The target is a DUF1904 family protein from Aerococcaceae. Its binding site is a mostly helical surface, bordered by loops and a short stretch of strand.

Target sequence: MILVPQLIFKGVKAEEVAQLSASLPTELSRLTDTPEDYFTFELVTSLFFNQGNQVAMYPLIEIKQFNRGLTVEQAMAKLIQAAICELGYQECEVYFTHIDKENYYE

Starting nanobody sequence: EVQLVESGGGLVQPGGSLRLSCAASGGTILDDGAGWFRQAPGKEREFVAAIFENPDDTAYADSVKGRFTISADNSKNTAYLQMNSLKPEDTAVYYCAKWGKRGRVDWGQGTLVTVSS

Computed backbone of the complex, before any changes:
């Protein structure tokens, strides 16, 4: 069993990640031809600082997966950004970290 | 400020075709990407298609592949969705989306497409 893509969220709330984990897998599965139950959703609670002050963080999503190519990955990022926008956020940045298959032990 | 105006929705019989347009102002339609989503009554908004600044760089939901084609005309600052072989399950309000910097997304107000006998 392959447990990628892994979606890692910062700058959002736990209930929002729970909601996204119910809705995003269907569309992400269609875009990637990957079973819905392969997608994992993780919230990382973080504190952010700028110039000596604690500051709010905009939503930041890391996706760890095998390289799926530019077209598919751009579509994934745009879909996630649209979902975050519907939650009321003005900004959302997405980046990918590619896993080498030779380093993945299932 | 980016504004998006959709047009081209309407009532069509199954098997028919419609072409949706999304005219942008206050920004360039293909910068960071443009796309279409749809929302049927009682359902969540779902992804339909997206086009990026690379002309060969498009993405489609599986349910519309081979039937729908997204394109853009930069001289008119407009994205299009050509919808062929329409089915009753394509009935929805179609929304244009325009991505911007830092993941900003601007939405149009929607255009209704009804596929019914």
């Amino acid at each position: 069993m392959i447990l990628v893509p892994q979606l890692i969220f910062k700058g959002v709330k736990a209930e929002e990640v729970a909601q996204l984990s119910a809705s995003l897998p269907t569309e992400l599965s269609r875009l990637t031809d990957t079973p819905e139950d392969y997608f994992t959703f993780e919230l990382v609670t973080s504190l952010f600082f700028n110039q000596g002050n604690q500051v709010a963080m905009y939503p930041l999503i890391e996706i760890k997966q095998f390289n799926r190519g530019l077209t598919v990955e751009q579509a994934m990022a745009k879909l996630i950004q649209a979902a975050i926008c519907e939650l009321g956020y003005q900004e959302c940045e997405v980046y990918f970290t590619h896993i080498d298959k030779e380093n993945y032990y299932e | 400020e980016v504004q998006l105006v959709e047009s081209g929705g309407g009532l069509v019989q199954p098997g028919g075709s419609l072409r949706l347009s999304c005219a942008a102002s206050g920004g360039t339609i293909l910068d960071d990407g443009a796309g279409w989503f749809r929302q049927a009554p009682g359902k969540e908004r779902e992804f339909v298609a997206a086009i990026f600044e690379n002309p060969d760089d498009t993405a489609y939901a599986d349910s519309v592949k081979g039937r729908f084609t997204i394109s853009a005309d930069n001289s008119k600052n407009t994205a299009y969705l050509q919808m062929n072989s329409l089915k009753p399950e394509d009935t929805a309000v179609y929304y244009c989306a325009k991505w911007g910097k830092r993941g900003r997304v601007d939405w149009g107000q929607g255009t209704l497409v009804t596929v019914s006998s």

Numbering is sequential along each chain and follows no antibody scheme. Residues belong to the nanobody unless marked as the target's. Initially, CDR2 faces target Thr71, Gln74 and Ala75, the framework covers target Leu79 and Ala82, and CDR3 reaches from target Lys78 to Glu93.

All structures and binding changes here are computed, not measured. Each variant is built from and compared with the template, the best design so far.

Problem: In the computational model, do D32E, R102M and V105S tighten or loosen the complex?

Solution: They loosen it greatly, leaving no reliable pose. In the template, Asp32 has a backbone hydrogen bond with target Lys78, Arg102 forms salt bridges with target Glu91 and Glu93, and Val105 rests against target Gln81 and Cys85. Uncharged methionine cannot form those bridges, though any of the substitutions may contribute.

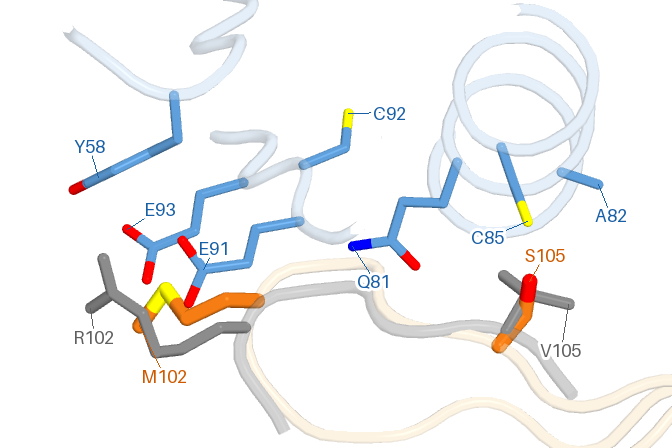
R102M and V105S on the template's pose near target Gln81, Cys85, Glu91 and Glu93, with old side chains gray, new ones orange and target residues blue. Throughout, dashed lines are the polar contacts of just the one model drawn; the text goes by what most predictions agree on, which may be fewer bonds.

Problem: Is predicted binding increased, decreased or unchanged by F52H and D57N?

Solution: Decreased. Both new CDR2 residues hydrogen-bond to target Gln74, but position 52 leaves target Ala75, position 57 leaves target Thr71, and framework Phe47 leaves target Leu79. The new polar contacts apparently fail to repay the lost packing.

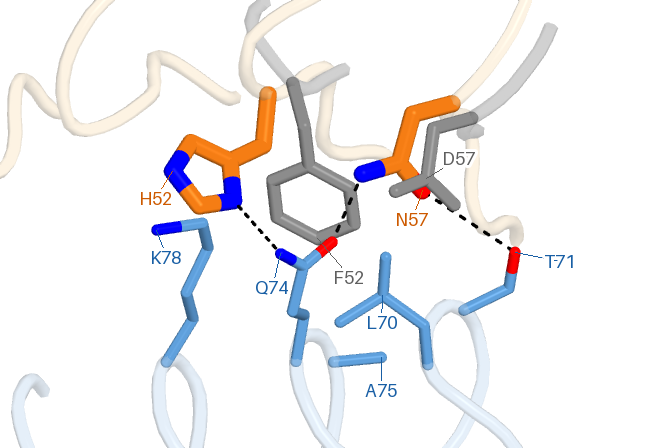
F52H and D57N beside target Thr71, Gln74 and Ala75.

Problem: What is the expected binding outcome of N54D, P55G and W99F?

Solution: Likely impaired relative to the template. CDR2 positions 54 and 55 make no lasting contact before or after. In CDR3, Phe99 still lies against target Lys78 but lacks the ring NH that bonded tryptophan to that residue's backbone, and it loses target Gln81. Contacts elsewhere also shift, so the cause is uncertain.

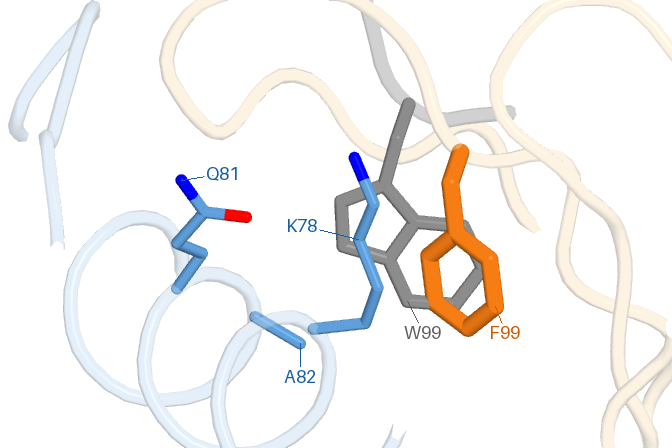
W99F beside target Lys78, Gln81 and Ala82.

Problem: Does T58V improve predicted binding?

Solution: Yes, and this variant becomes the template. Valine replaces threonine's hydroxyl with a methyl group in CDR2. Either residue only grazes target Thr71, and neighbouring Asp57 stops packing there, so the contacts do not explain the gain.

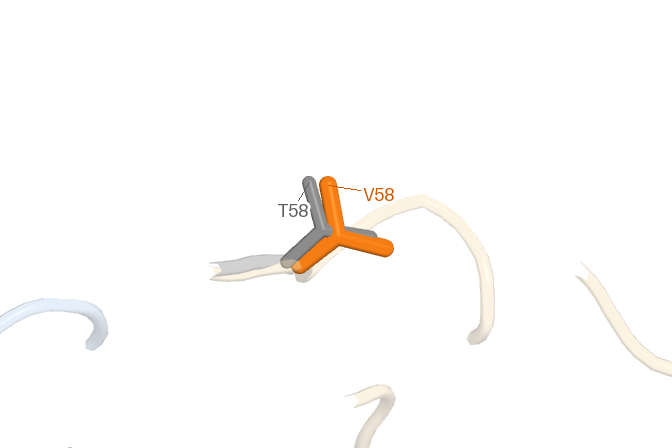
T58V, with no target residue near enough to draw.

Problem: Do D57E, A59S and V105A tighten or loosen the modelled complex?

Solution: They loosen it severely, and no dependable pose emerges. Glutamate lengthens the side chain that hydrogen-bonded to target Thr71, serine adds polarity in CDR2 near target Ala75, and alanine offers less surface to target Gln81 and Cys85. Any of these could spoil the fit.

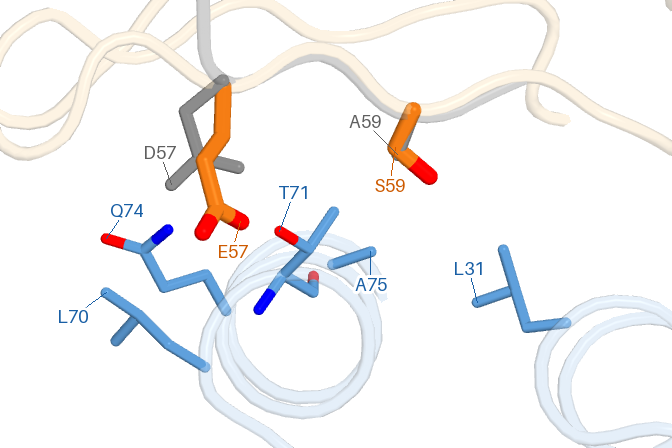
D57E and A59S on the template's pose near target Thr71 and Ala75.

Problem: How would you classify the predicted effect of W99F, R102Y and V105L on binding?

Solution: Sharply decreased, with no trustworthy pose. These CDR3 substitutions remove both the hydrogen-bond donor to target Lys78 and the charge paired with target Glu91 and Glu93. A larger hydrophobic residue at 105 apparently cannot compensate.

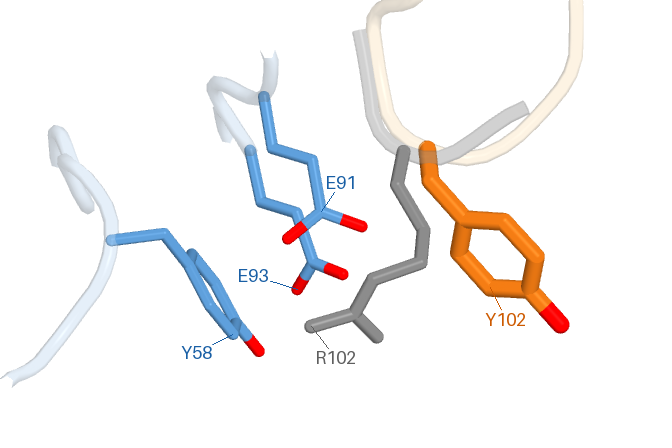
R102Y beside target Tyr58, Glu91 and Glu93.

Problem: What binding outcome is expected from W99F alone?

Solution: Likely impaired. Position 99 again loses its hydrogen bond to the backbone of target Lys78 and its packing against target Gln81, while Phe37 and Val105 each lose a contact. With the substitution isolated, tryptophan's larger ring and NH appear useful in this template.

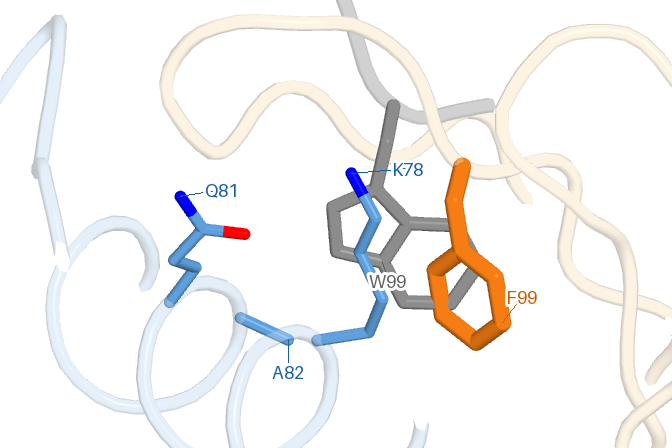
W99F with target Lys78, Gln81 and Ala82.

Problem: Do F52S and A59S improve computed binding?

Solution: No, they make it much worse. Phe52 covers target Gln74, Ala75 and Lys78, whereas the small Ser52 merely brushes target Gln74. Position 59 stays marginal, making the missing aromatic ring the likelier cause.

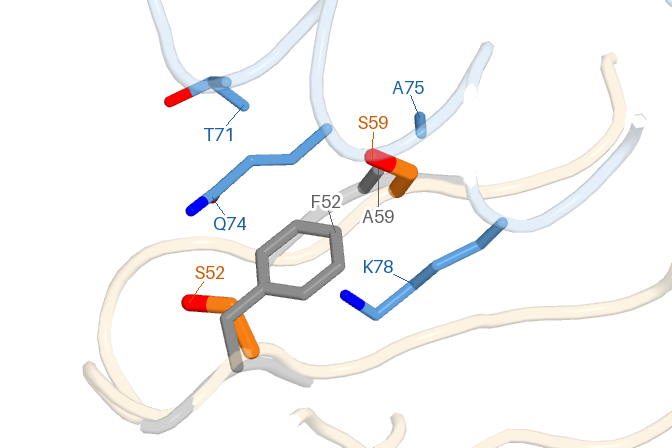
F52S and A59S beside target Thr71, Gln74, Ala75 and Lys78.

Problem: In the model, do D57T and V105N tighten or loosen the complex?

Solution: They loosen it greatly, and the nanobody cannot be placed with confidence. Threonine replaces the carboxylate facing target Thr71, and asparagine puts a polar amide where valine met target Gln81 and Cys85. Their effects cannot be separated.

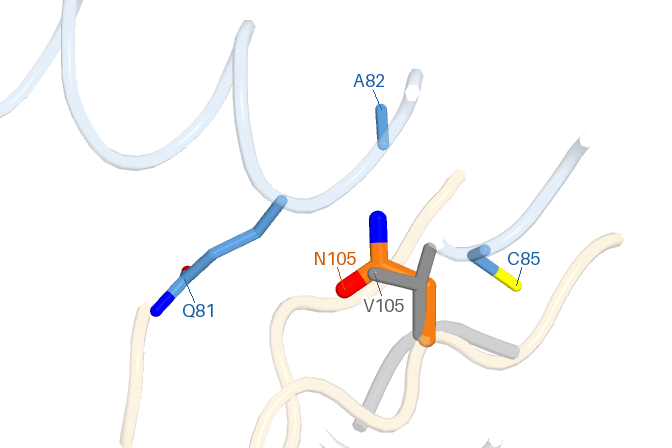
V105N on the template's pose near target Gln81, Ala82 and Cys85.

Problem: Is predicted binding increased, decreased or unchanged by T28A, W99F and V105H?

Solution: Increased, and all three enter the template. Position 28 in CDR1 has no lasting contact either way. Phe99 again gives up the bond to target Lys78's backbone, but His105 now supplies one and lies against target Gln81 and Ala82. Histidine's ring, which can also donate a hydrogen bond, plausibly takes over tryptophan's job. A substitution's cost can thus depend on its neighbours.

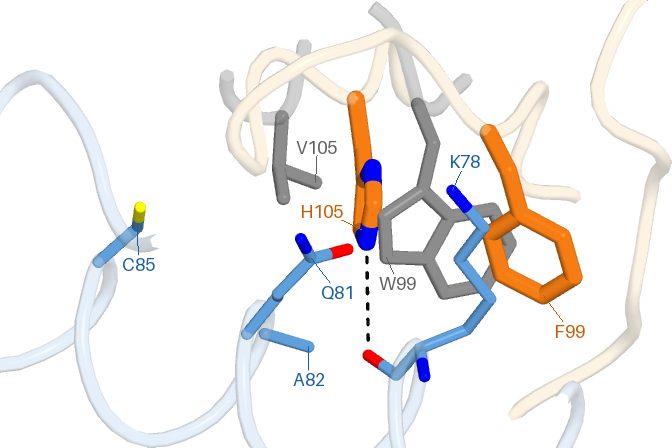
V105H and W99F beside target Lys78, Gln81 and Ala82.

Problem: What is the expected binding outcome of V58P and R102D?

Solution: Likely much impaired. Pro58, like valine, only skims target Thr71. Asp102 keeps the backbone hydrogen bond with target Cys92, but positions 102 and 104 both lose their salt bridges to target Glu91. This acidic patch probably repels aspartate.

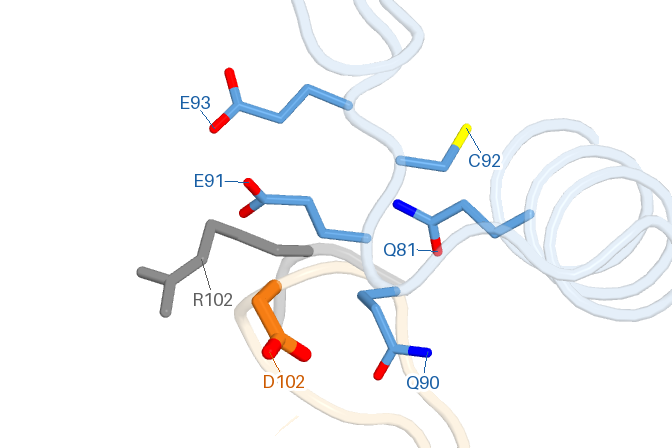
R102D beside target Glu91, Cys92 and Glu93.

Problem: Do F52Y and D57N improve predicted binding?

Solution: No, they make it far worse, with no reliable pose. Tyrosine adds a hydroxyl to a ring seated against target Thr71, Gln74 and Ala75, while asparagine neutralizes the aspartate bonded to target Thr71. Crowding or a lost hydrogen bond could be responsible.

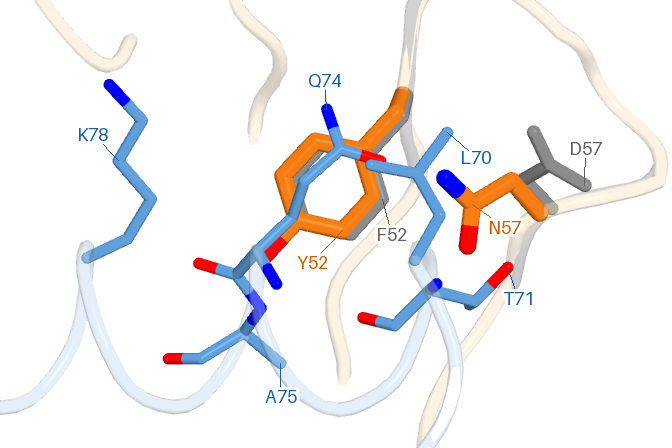
F52Y and D57N on the template's pose near target Thr71, Gln74 and Ala75.

Problem: Do D57N and R102W tighten or loosen the modelled complex?

Solution: They loosen it substantially. Asn57 loses the hydrogen bond to target Thr71. Trp102 still touches target Glu91, but both salt bridges to that residue disappear, as does the backbone bond with target Cys92. Bulk seems a poor replacement for positive charge here.

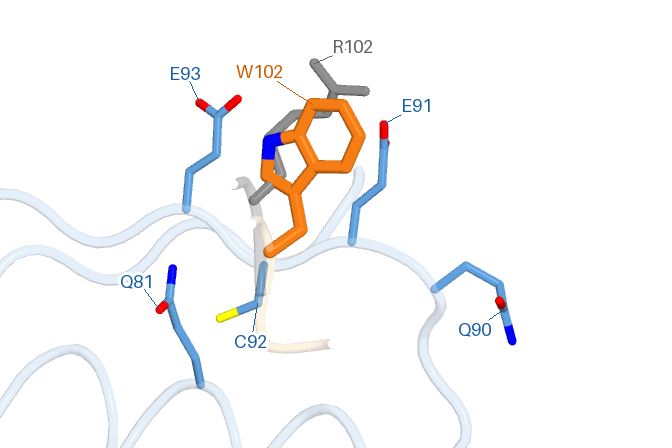
R102W beside target Glu91, Cys92 and Glu93.

Problem: How would you classify the predicted effect of D57T, A59D and F99I on binding?

Solution: Greatly decreased, without a dependable pose. The aspartate bonded to target Thr71 and the ring against target Lys78 are both replaced. Asp59 also brings charge near the nonpolar target Leu31 and Ala75, where burying it could be costly.

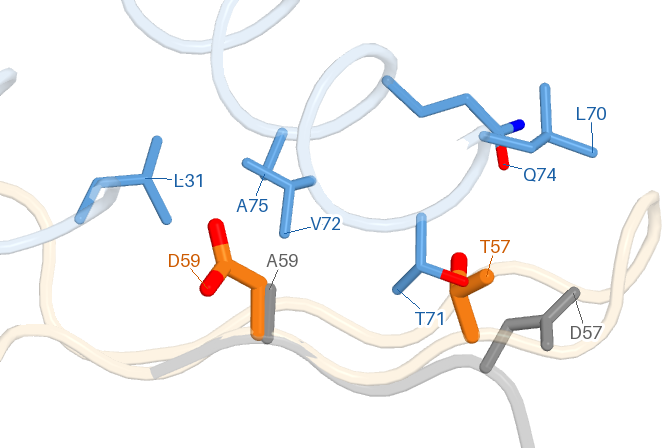
D57T and A59D on the template's pose near target Leu31, Thr71 and Ala75.

Problem: What binding outcome is expected from P55T and D57G?

Solution: Likely improved, and both join the template. Pro55 has no lasting contact, whereas Thr55 rests against target Leu70 and hydrogen-bonds to target Thr71, which Gly57 now scarcely reaches. Asn54 gains a hydrogen bond to target Gln74, and Phe52 and His105 settle against target Lys78. Removing proline and adding glycine may free CDR2 to fit the helix better.

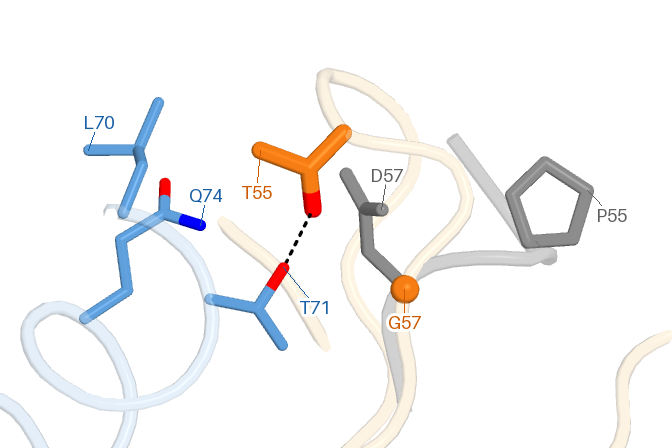
P55T and D57G near target Leu70, Thr71 and Gln74, with the earlier nanobody laid onto the variant's pose.

Problem: Do G57D and H105T improve computed binding?

Solution: No, they make it much worse. Asp57 regains its contacts with target Thr71, but Asn54 loses target Gln74. The shorter Thr105 loses histidine's packing and its bond to target Lys78, only grazing target Ala82. Both loops may share the cost.

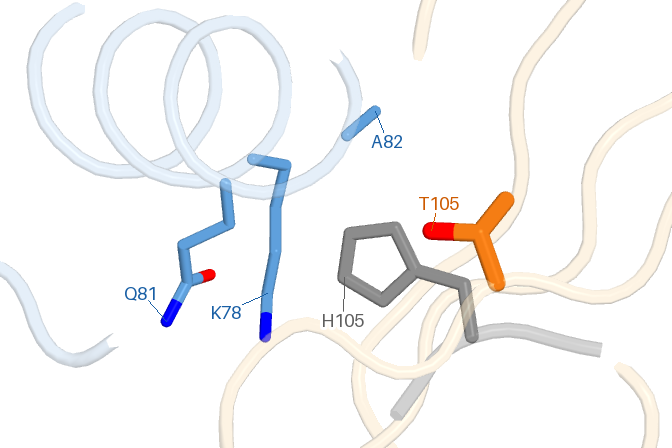
H105T beside target Lys78, Gln81 and Ala82.

The best design overall carries T28A, P55T, D57G, T58V, W99F and V105H, and is predicted to bind far better than the starting nanobody.

Final sequence: EVQLVESGGGLVQPGGSLRLSCAASGGAILDDGAGWFRQAPGKEREFVAAIFENTDGVAYADSVKGRFTISADNSKNTAYLQMNSLKPEDTAVYYCAKFGKRGRHDWGQGTLVTVSS

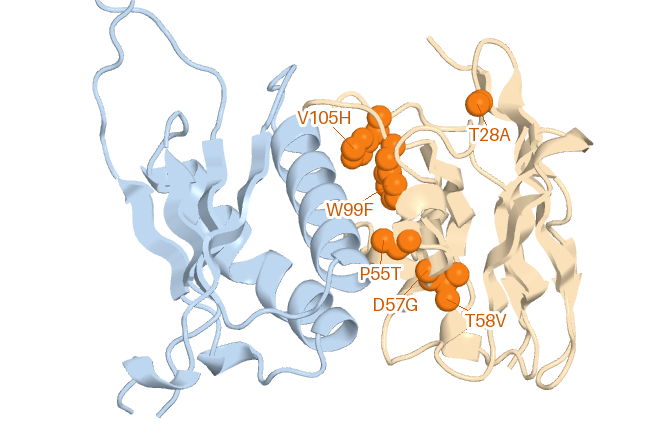
The final complex, with the target pale blue, the nanobody pale orange and side chains that differ from the start as orange spheres.

The predictions favor positive charge facing target Glu91 and Glu93, supplied by Arg102 with help from Arg104. Along the helix, they favor rings at 52 and 99 against target Lys78, plus a side chain that hydrogen-bonds to its backbone, either Trp99 or His105. In CDR2, they favor the small polar Thr55 paired with Gly57 near target Leu70 and Thr71, with Asn54 reaching target Gln74. The unvaried framework adds aromatic packing through Phe47 and Trp107, and salt bridges from Arg45 to target Glu86 and from Glu46 to target Arg30.

The predictions disfavor neutral or acidic residues at 102, smaller or more polar replacements for Phe52, and removing Trp99 without another hydrogen-bond donor. Variants that replace Ala59, or put serine, alanine, leucine, asparagine or threonine at 105, also fare poorly. Most of these substitutions appear only in combination, so their individual effects remain inferences.